Q: The target is the Halobacterial output domain-containing protein from Halalkalicoccus.

Target sequence: MNANSPPDLIHRVEYDDREDLAFTVIDAVARASGLPHAEIGPLNDVLDPEALCDLFGPRADGQRRTGGTVSFGFEGYQVTIDAVEREVLVYG

Starting nanobody, numbered sequentially along its chain: QLQLVESGGGLVQAGGSLRLSCTASGSIAAAGWFRQGPGKEREFVAYINARSGSTYYADSVKGRFTISRDNAKNTLYLQMNSLKSEDTAVYYCAASENYYSGYYVWGKGTRVTVSS

Predicted complex (target, then binder):
Amino acid sequence: MNANSPPDLIHRVEYDDREDLAFTVIDAVARASGLPHAEIGPLNDVLDPEALCDLFGPRADGQRRTGGTVSFGFEGYQVTIDAVEREVLVYG
Amino acid sequence: QLQLVESGGGLVQAGGSLRLSCTASGSIAAAGWFRQGPGKEREFVAYINARSGSTYYADSVKGRFTISRDNAKNTLYLQMNSLKSEDTAVYYCAASENYYSGYYVWGKGTRVTVSS
Repeated sequence: MNANSPPDLIHRVEYDDREDLAFTVIDAVARASGLPHAEIGPLNDVLDPEALCDLFGPRADGQRRTGGTVSFGFEGYQVTIDAVEREVLVYG
Repeated sequence: QLQLVESGGGLVQAGGSLRLSCTASGSIAAAGWFRQGPGKEREFVAYINARSGSTYYADSVKGRFTISRDNAKNTLYLQMNSLKSEDTAVYYCAASENYYSGYYVWGKGTRVTVSS
């Protein structure tokens, strides 16, 4: 049906420096899947959550940037962190 | 086994405030509050990273609820301000020993009723 379309965006959330980015990812996937947060699998199995927070989380002058986006599979979704727009995007 | 005990629930009028407490039997890495309203699924309310202090809130409570912790007492708090009738629920404390895992341990809950 939609072979030439991008995957459907299921959920989008903005993040800021006060919010835990790794938990923002977990919350976004819970909302996209309809699963309780307690049933979302450990993000540690996919990547280092502290490394993710260091790359994209609270920004102070002098922190290294990653060039804007990172994407990874988690719980059967494609998750993208967009540091330019400061968003977590979950695609089906 | 980690154990959690909630307290502080009760009856409060809309617009009022209430503070919930959750005491843990040991150290925790990540913790949060959930709630289950009448006829509804248990839903996420607030999260705190016990090490960094970073927080995250459900949209429905942002600006009204504040999660905090006292590590010396192994106690988690939820300050609830500007309460609304839709905040009526059994509130559950949940905790995990691992970063960003699902929650492993739940309290038995404390009931909050908000009347008009």

A: Every change in binding described here is a computer model's assessment of a predicted structure, with nothing measured.

Q: The first candidate pairs Ser54Glu in the nanobody's CDR2 loop with Tyr100Trp in CDR3. What happens?

A: Computed binding goes down. In the starting design, which remains the baseline, Ser54 rests against target Asp20. Tyr100 hydrogen-bonds to that aspartate, packs against it and target Ala22, Ile26 and Pro49, and shares a backbone hydrogen bond with target Leu43. The candidate has no reliable predicted pose. Glutamate might repel Asp20, but either substitution could be responsible.

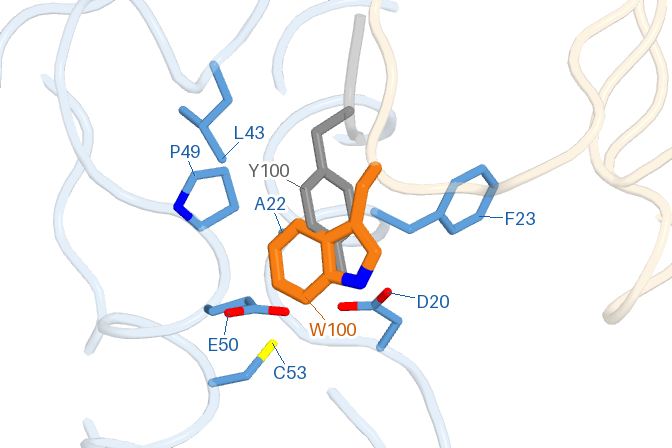
Tyr100Trp near target Asp20, Ala22 and Pro49, with the old side chain gray, the new one orange and target residues blue. Only one of the repeated predictions is pictured each time, with dashes for its possible hydrogen bonds; some don't hold up in repeat predictions, and the text doesn't count them.

Q: What about Tyr100Arg with Tyr103Trp, both in CDR3?

A: This pair also sends computed binding down. It replaces the well-connected ring of Tyr100 and enlarges Tyr103, which only grazes target Phe23 and Ala38. The new contacts are uncertain, though position 100 has more to lose.

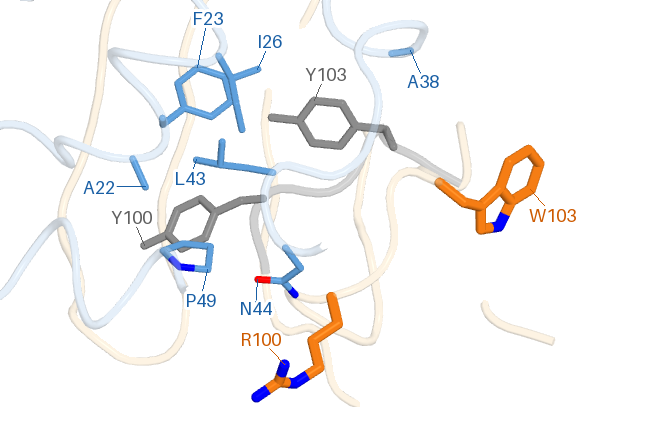
Tyr100Arg and Tyr103Trp laid onto the baseline pose, near target Ala22, Phe23 and Ala38.

Q: How do two new tyrosines, Ser54Tyr and Ser101Tyr, fare?

A: Computed binding drops. Binder Ser54 sits against target Asp20, while Ser101 in CDR3 just brushes target Pro42. Large rings may be hard to fit in place of these small side chains, but there is no dependable pose to show a clash.

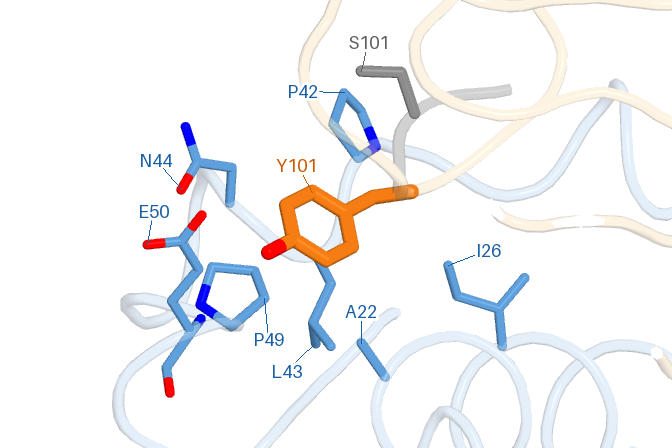
Ser101Tyr with target Pro42, Leu43 and Asn44.

Q: And Ser54Ile alone?

A: Down goes computed binding, and the nanobody can no longer be placed with confidence. Isoleucine trades a small polar group for a branched hydrocarbon, plausibly a poor neighbor for the charged target Asp20.

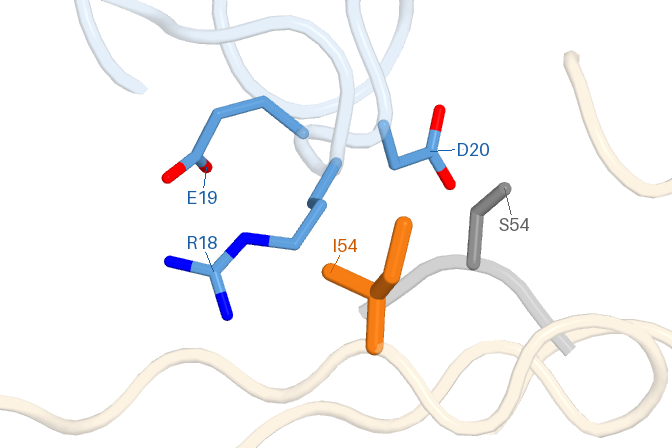
Ser54Ile beside target Arg18, Glu19 and Asp20.

Q: What do Arg51Trp and Thr55Glu do in CDR2?

A: They bring computed binding down. Binder Arg51 has only a glancing contact with target Glu50, and Thr55 bonds backbone to backbone with target Asp20. Removing a positive charge and adding a negative one may suit this acidic surface poorly, although the resulting geometry is unresolved.

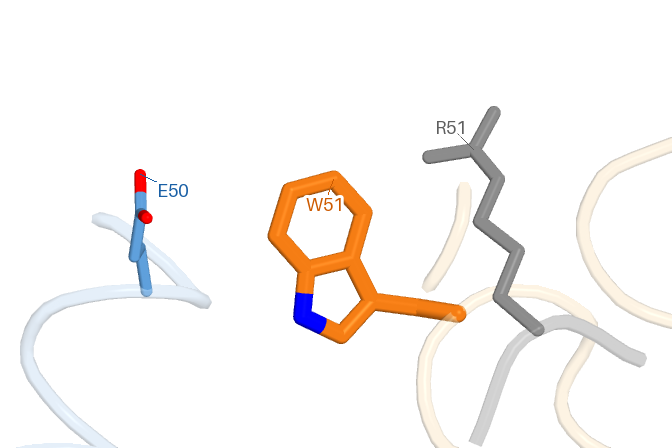
Arg51Trp near target Glu50.

Q: Suppose Tyr99Glu accompanies Tyr100Trp?

A: Computed binding falls, with no trustworthy pose. Binder Tyr99 lies against target Glu50, so glutamate there could bring like charges together. Tryptophan at 100 lacks tyrosine's hydroxyl and needs more room. Both candidates containing it lose ground, but neither tests it alone.

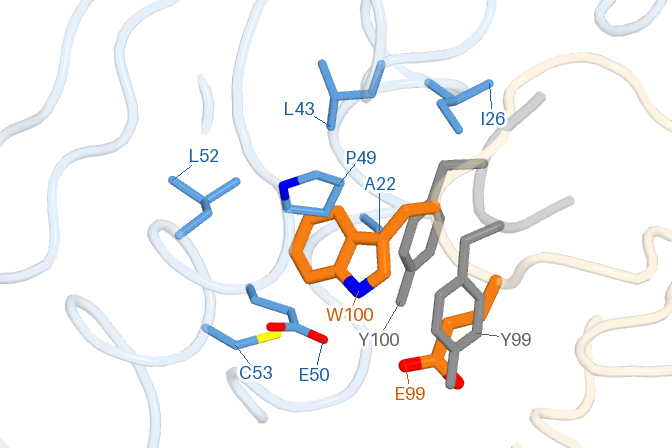
Tyr99Glu and Tyr100Trp near target Ile26, Pro49 and Glu50.

Q: What comes of Tyr56Ala with Ser101Thr?

A: Computed binding moves down. Binder Tyr56, at the end of CDR2, spreads across target Glu19, Phe23, Thr24 and Asp27 and hydrogen-bonds to Asp27. Alanine cannot cover that largely helical patch. This seems a likelier cause than the modest change at 101, but the two are not separated and the new arrangement is unclear.

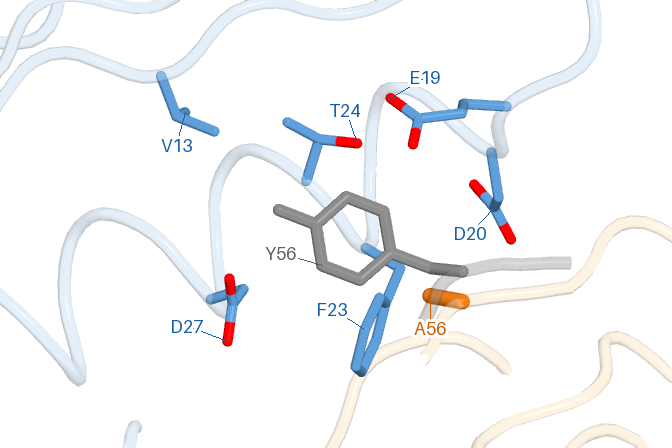
Tyr56Ala with target Glu19, Phe23, Thr24 and Asp27.

Q: What does Tyr100Arg do by itself?

A: It takes computed binding down and leaves the pose uncertain. Arginine could in principle pair with target Asp20, but tyrosine both bonds to that residue and covers the nonpolar target Ala22, Ile26 and Pro49. Positive charge apparently cannot replace that combination. The starting design is still the baseline.

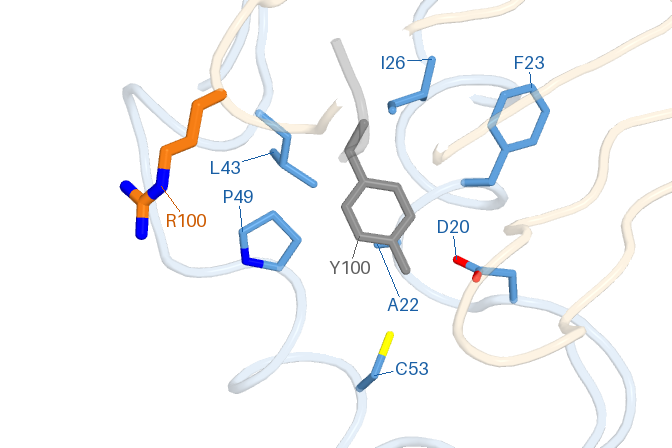
Tyr100Arg laid onto the baseline pose, among target Asp20, Ala22, Ile26 and Pro49.

Q: And Ser54Arg by itself?

A: Computed binding goes up, making this the new baseline. Where serine meets only target Asp20, arginine packs against both Glu19 and Asp20 and hydrogen-bonds to the backbone of target Asp17. Binder Trp106 loses its contact with target Ala38. A long, positive side chain seems to suit this acidic loop, and the glutamate, tyrosine and isoleucine tried here offer no such charge.

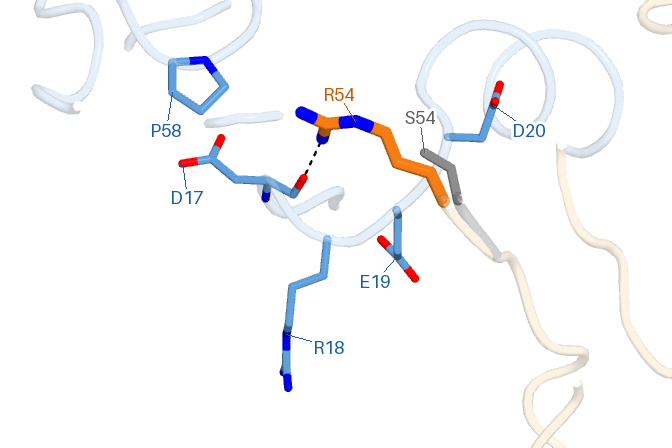
Ser54Arg beside target Asp17, Glu19 and Asp20.

Q: With Arg54 in place, what is the effect of Glu97Arg in CDR3?

A: Computed binding stays about level, so the substitution is not kept. Neither side chain at 97 makes a lasting contact with the target, and binder Arg54 loses its hydrogen bond to target Asp17. Added positive charge appears to help only where it is well placed.

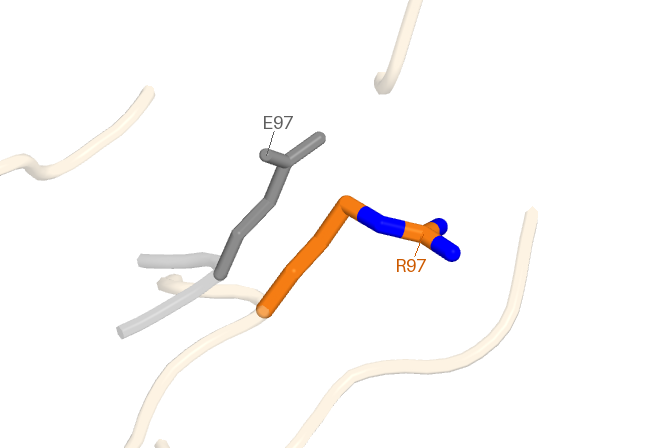
Glu97Arg, with no target residue close enough to draw.

Q: How about Asn98Arg together with Tyr99Pro, further along CDR3?

A: Computed binding goes up sharply, and both join the baseline. The local contacts do not explain it. Binder Asn98 gives up a hydrogen bond to target Asn44, and Tyr99 its packing against target Glu50. Arg98 merely skims target Pro42, Asn44 and Asp45, while Pro99 hardly reaches Asn44.

The gains appear elsewhere: binder Arg54 forms salt bridges with target Asp20 and Glu50, and binder Phe34 meets target Ala38. Meanwhile, binder Tyr47 and Asn49 lose contacts with Asp20, and binder Arg51 loses a salt bridge to Glu50. Proline restricts the backbone and may help CDR3 settle in a way that favors the new bridges, but neither substitution can be credited alone.

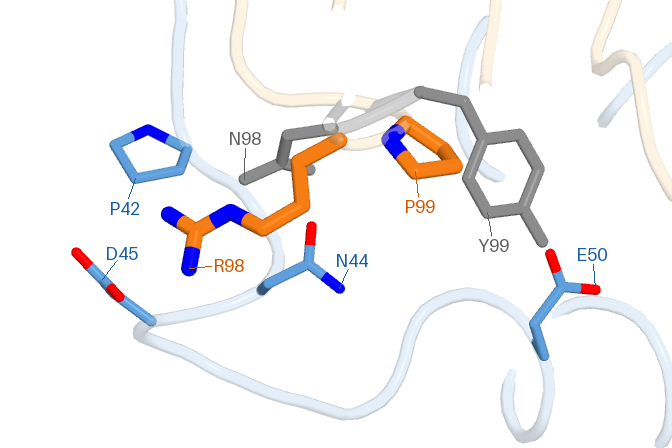
Asn98Arg and Tyr99Pro near target Pro42, Asn44, Asp45 and Glu50.

Q: What follows from Tyr100Asn and Tyr104Phe on that baseline?

A: Computed binding goes down steeply, and no convincing pose emerges. Binder Tyr100 here packs against target Asp20, Ala22, Phe23, Ile26 and Pro49, a surface asparagine is probably too small and polar to cover. Binder Tyr104, against target Ala38, loses only its hydroxyl, though that may also contribute.

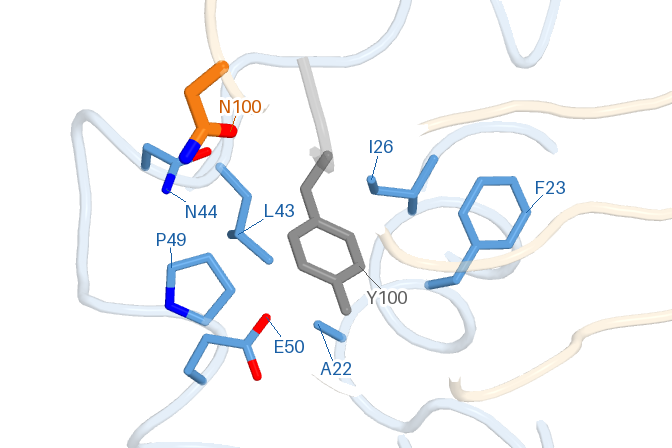
Tyr100Asn laid onto the baseline pose, near target Ala22, Phe23, Ile26 and Pro49.

Q: What about Glu97Leu with Tyr103Ser?

A: Computed binding rises, and the baseline takes on both. The contacts give no clear reason: binder position 97 still has no steady partner, and serine at 103 grazes target Ala38 much as tyrosine does. An effect on CDR3's shape is possible. Removing the negative charge is unlikely to be the whole explanation, since Glu97Arg also does that and makes little difference.

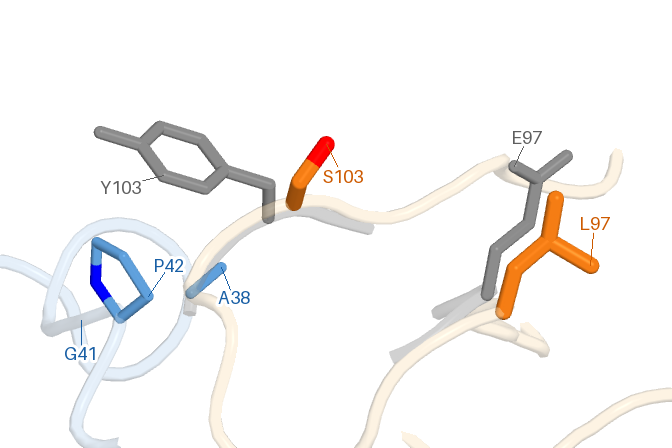
Glu97Leu and Tyr103Ser with target Ala38, Gly41 and Pro42.

Q: How does the candidate with Tyr100His and Ser101Glu compare?

A: Its computed binding is far down. Histidine keeps the hydrogen bond to target Asp20 and the packing against Asp20, Ala22 and Pro49, but loses target Phe23 and the backbone bond to Leu43. Position 101 stays marginal, moving from target Ile40, Gly41 and Pro42 to Pro42 and Asn44. The pose shifts, costing binder Arg54 both salt bridges and binder Phe34 its contact with target Ala38. Preserving one hydrogen bond is seemingly not enough to hold the wider interface.

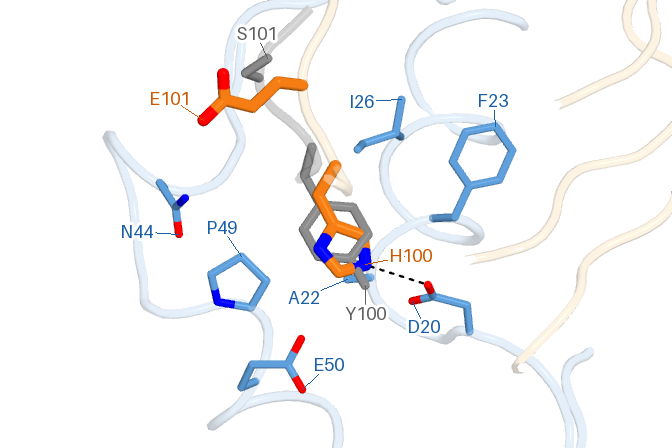
Tyr100His and Ser101Glu near target Asp20, Phe23, Asn44 and Pro49.

Q: What happens with Arg54Asn alone?

A: Computed binding goes down a long way. Asparagine still touches target Asp20, but the salt bridges to Asp20 and Glu50 disappear, along with packing against target Cys53. Binder Arg51 picks up a bridge to Glu50, while binder Asn49 loses its hydrogen bond there. This single substitution is good evidence that position 54 benefits from arginine's reach and charge.

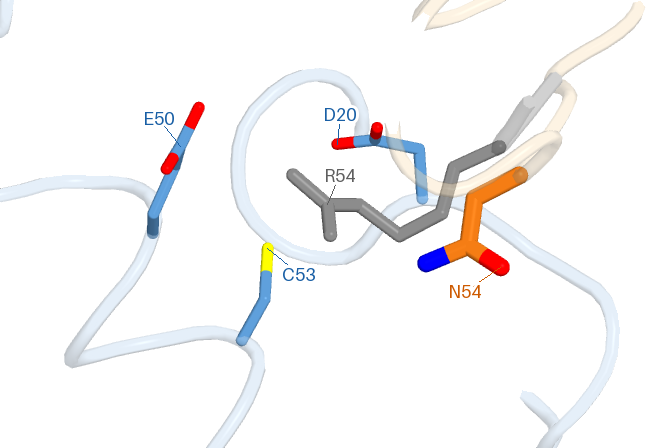
Arg54Asn with target Asp20, Glu50 and Cys53.

Q: And Thr55Gly combined with Tyr104Lys?

A: The result is a large drop in computed binding, without a credible pose. Glycine could still make Thr55's backbone bond to target Asp20, but its flexibility may loosen that stretch of CDR2. Lysine replaces a ring lying against target Ala38 with a charged chain. Either could be costly.

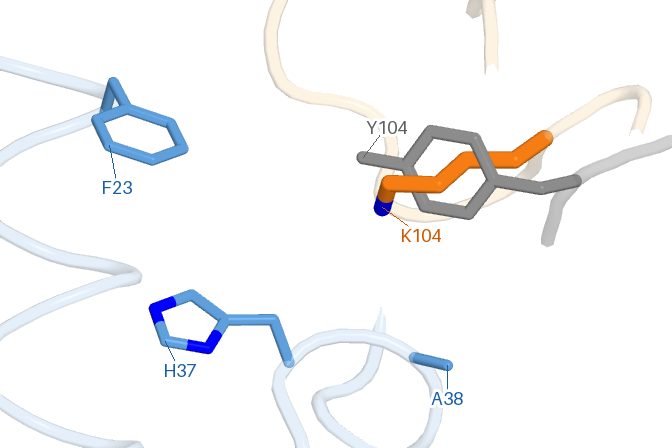
Tyr104Lys near target Phe23, His37 and Ala38.

Q: What do Tyr47Phe and Tyr56Asn, at either end of CDR2, produce?

A: Computed binding goes down. Binder Phe47 keeps the contact with target Phe23 and adds Asp20. Asn56 also touches Phe23 and hydrogen-bonds to target Thr24 and the Asp20 backbone, but gives up tyrosine's broader packing and its bond to target Asp27. Binder Asn49 gains a bond to Asp20, while Arg54 turns toward target Asp17 and Arg18, losing both salt bridges and its Cys53 contact. The new hydrogen bonds apparently do not repay those losses.

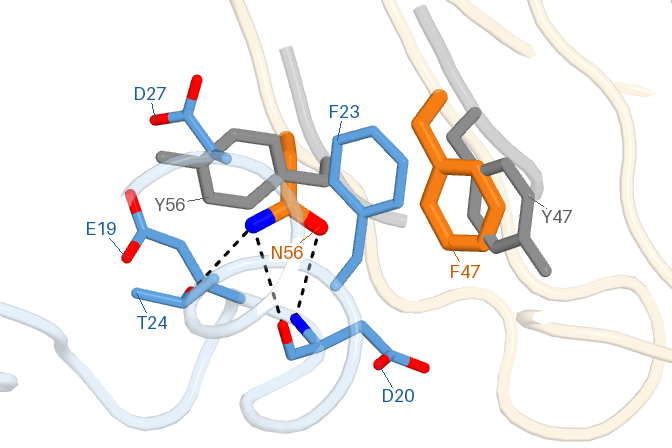
Tyr47Phe and Tyr56Asn with target Asp20, Phe23, Thr24 and Asp27.

Q: Which design comes out best overall?

A: The baseline carrying Ser54Arg, Glu97Leu, Asn98Arg, Tyr99Pro and Tyr103Ser. Its computed binding is far above the starting design's, and its interface is predicted with confidence.

Final sequence: QLQLVESGGGLVQAGGSLRLSCTASGSIAAAGWFRQGPGKEREFVAYINARSGRTYYADSVKGRFTISRDNAKNTLYLQMNSLKSEDTAVYYCAASLRPYSGSYVWGKGTRVTVSS

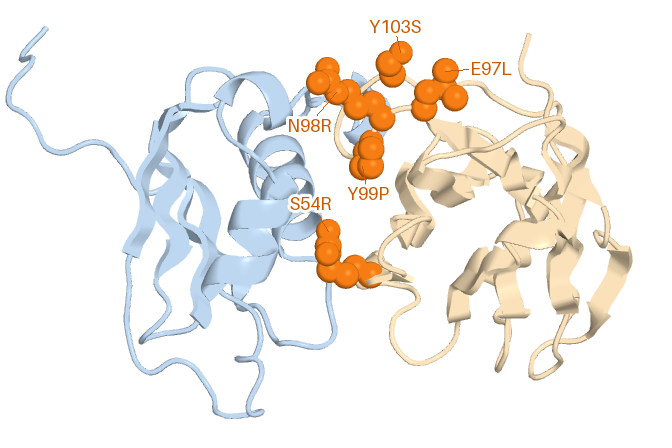
The final complex, with the target pale blue, the binder pale orange and side chains that differ from the start as orange spheres.

Q: What does this target want from a binder?

A: The predictions favor arginine at binder position 54, bridging target Asp20 and Glu50, and two tyrosines that combine packing with hydrogen bonding. Tyr100 covers target Ala22, Phe23 and Pro49 while bonding to Asp20 and, through its backbone, Leu43. Tyr56 lies across target Glu19, Phe23 and Thr24 and bonds to Asp27. In CDR3, Arg98 with Pro99 and Leu97 with Ser103 are favored as pairs, despite little direct contact.

Around these, the best model keeps binder Thr55's backbone bond to target Asp20, and salt bridges from binder Asp59 and Lys62 to target Arg31 and Glu19. Binder rings at 34, 44, 47, 104 and 106 cover target Phe23, His37 and Ala38. None of these supporting positions is tested alone.

The predictions argue against replacing Tyr100, putting neutral or acidic residues at 54, and, less directly, shrinking Tyr56. They also caution against substitutions that keep or add a local hydrogen bond while pulling Arg54 out of its salt bridges.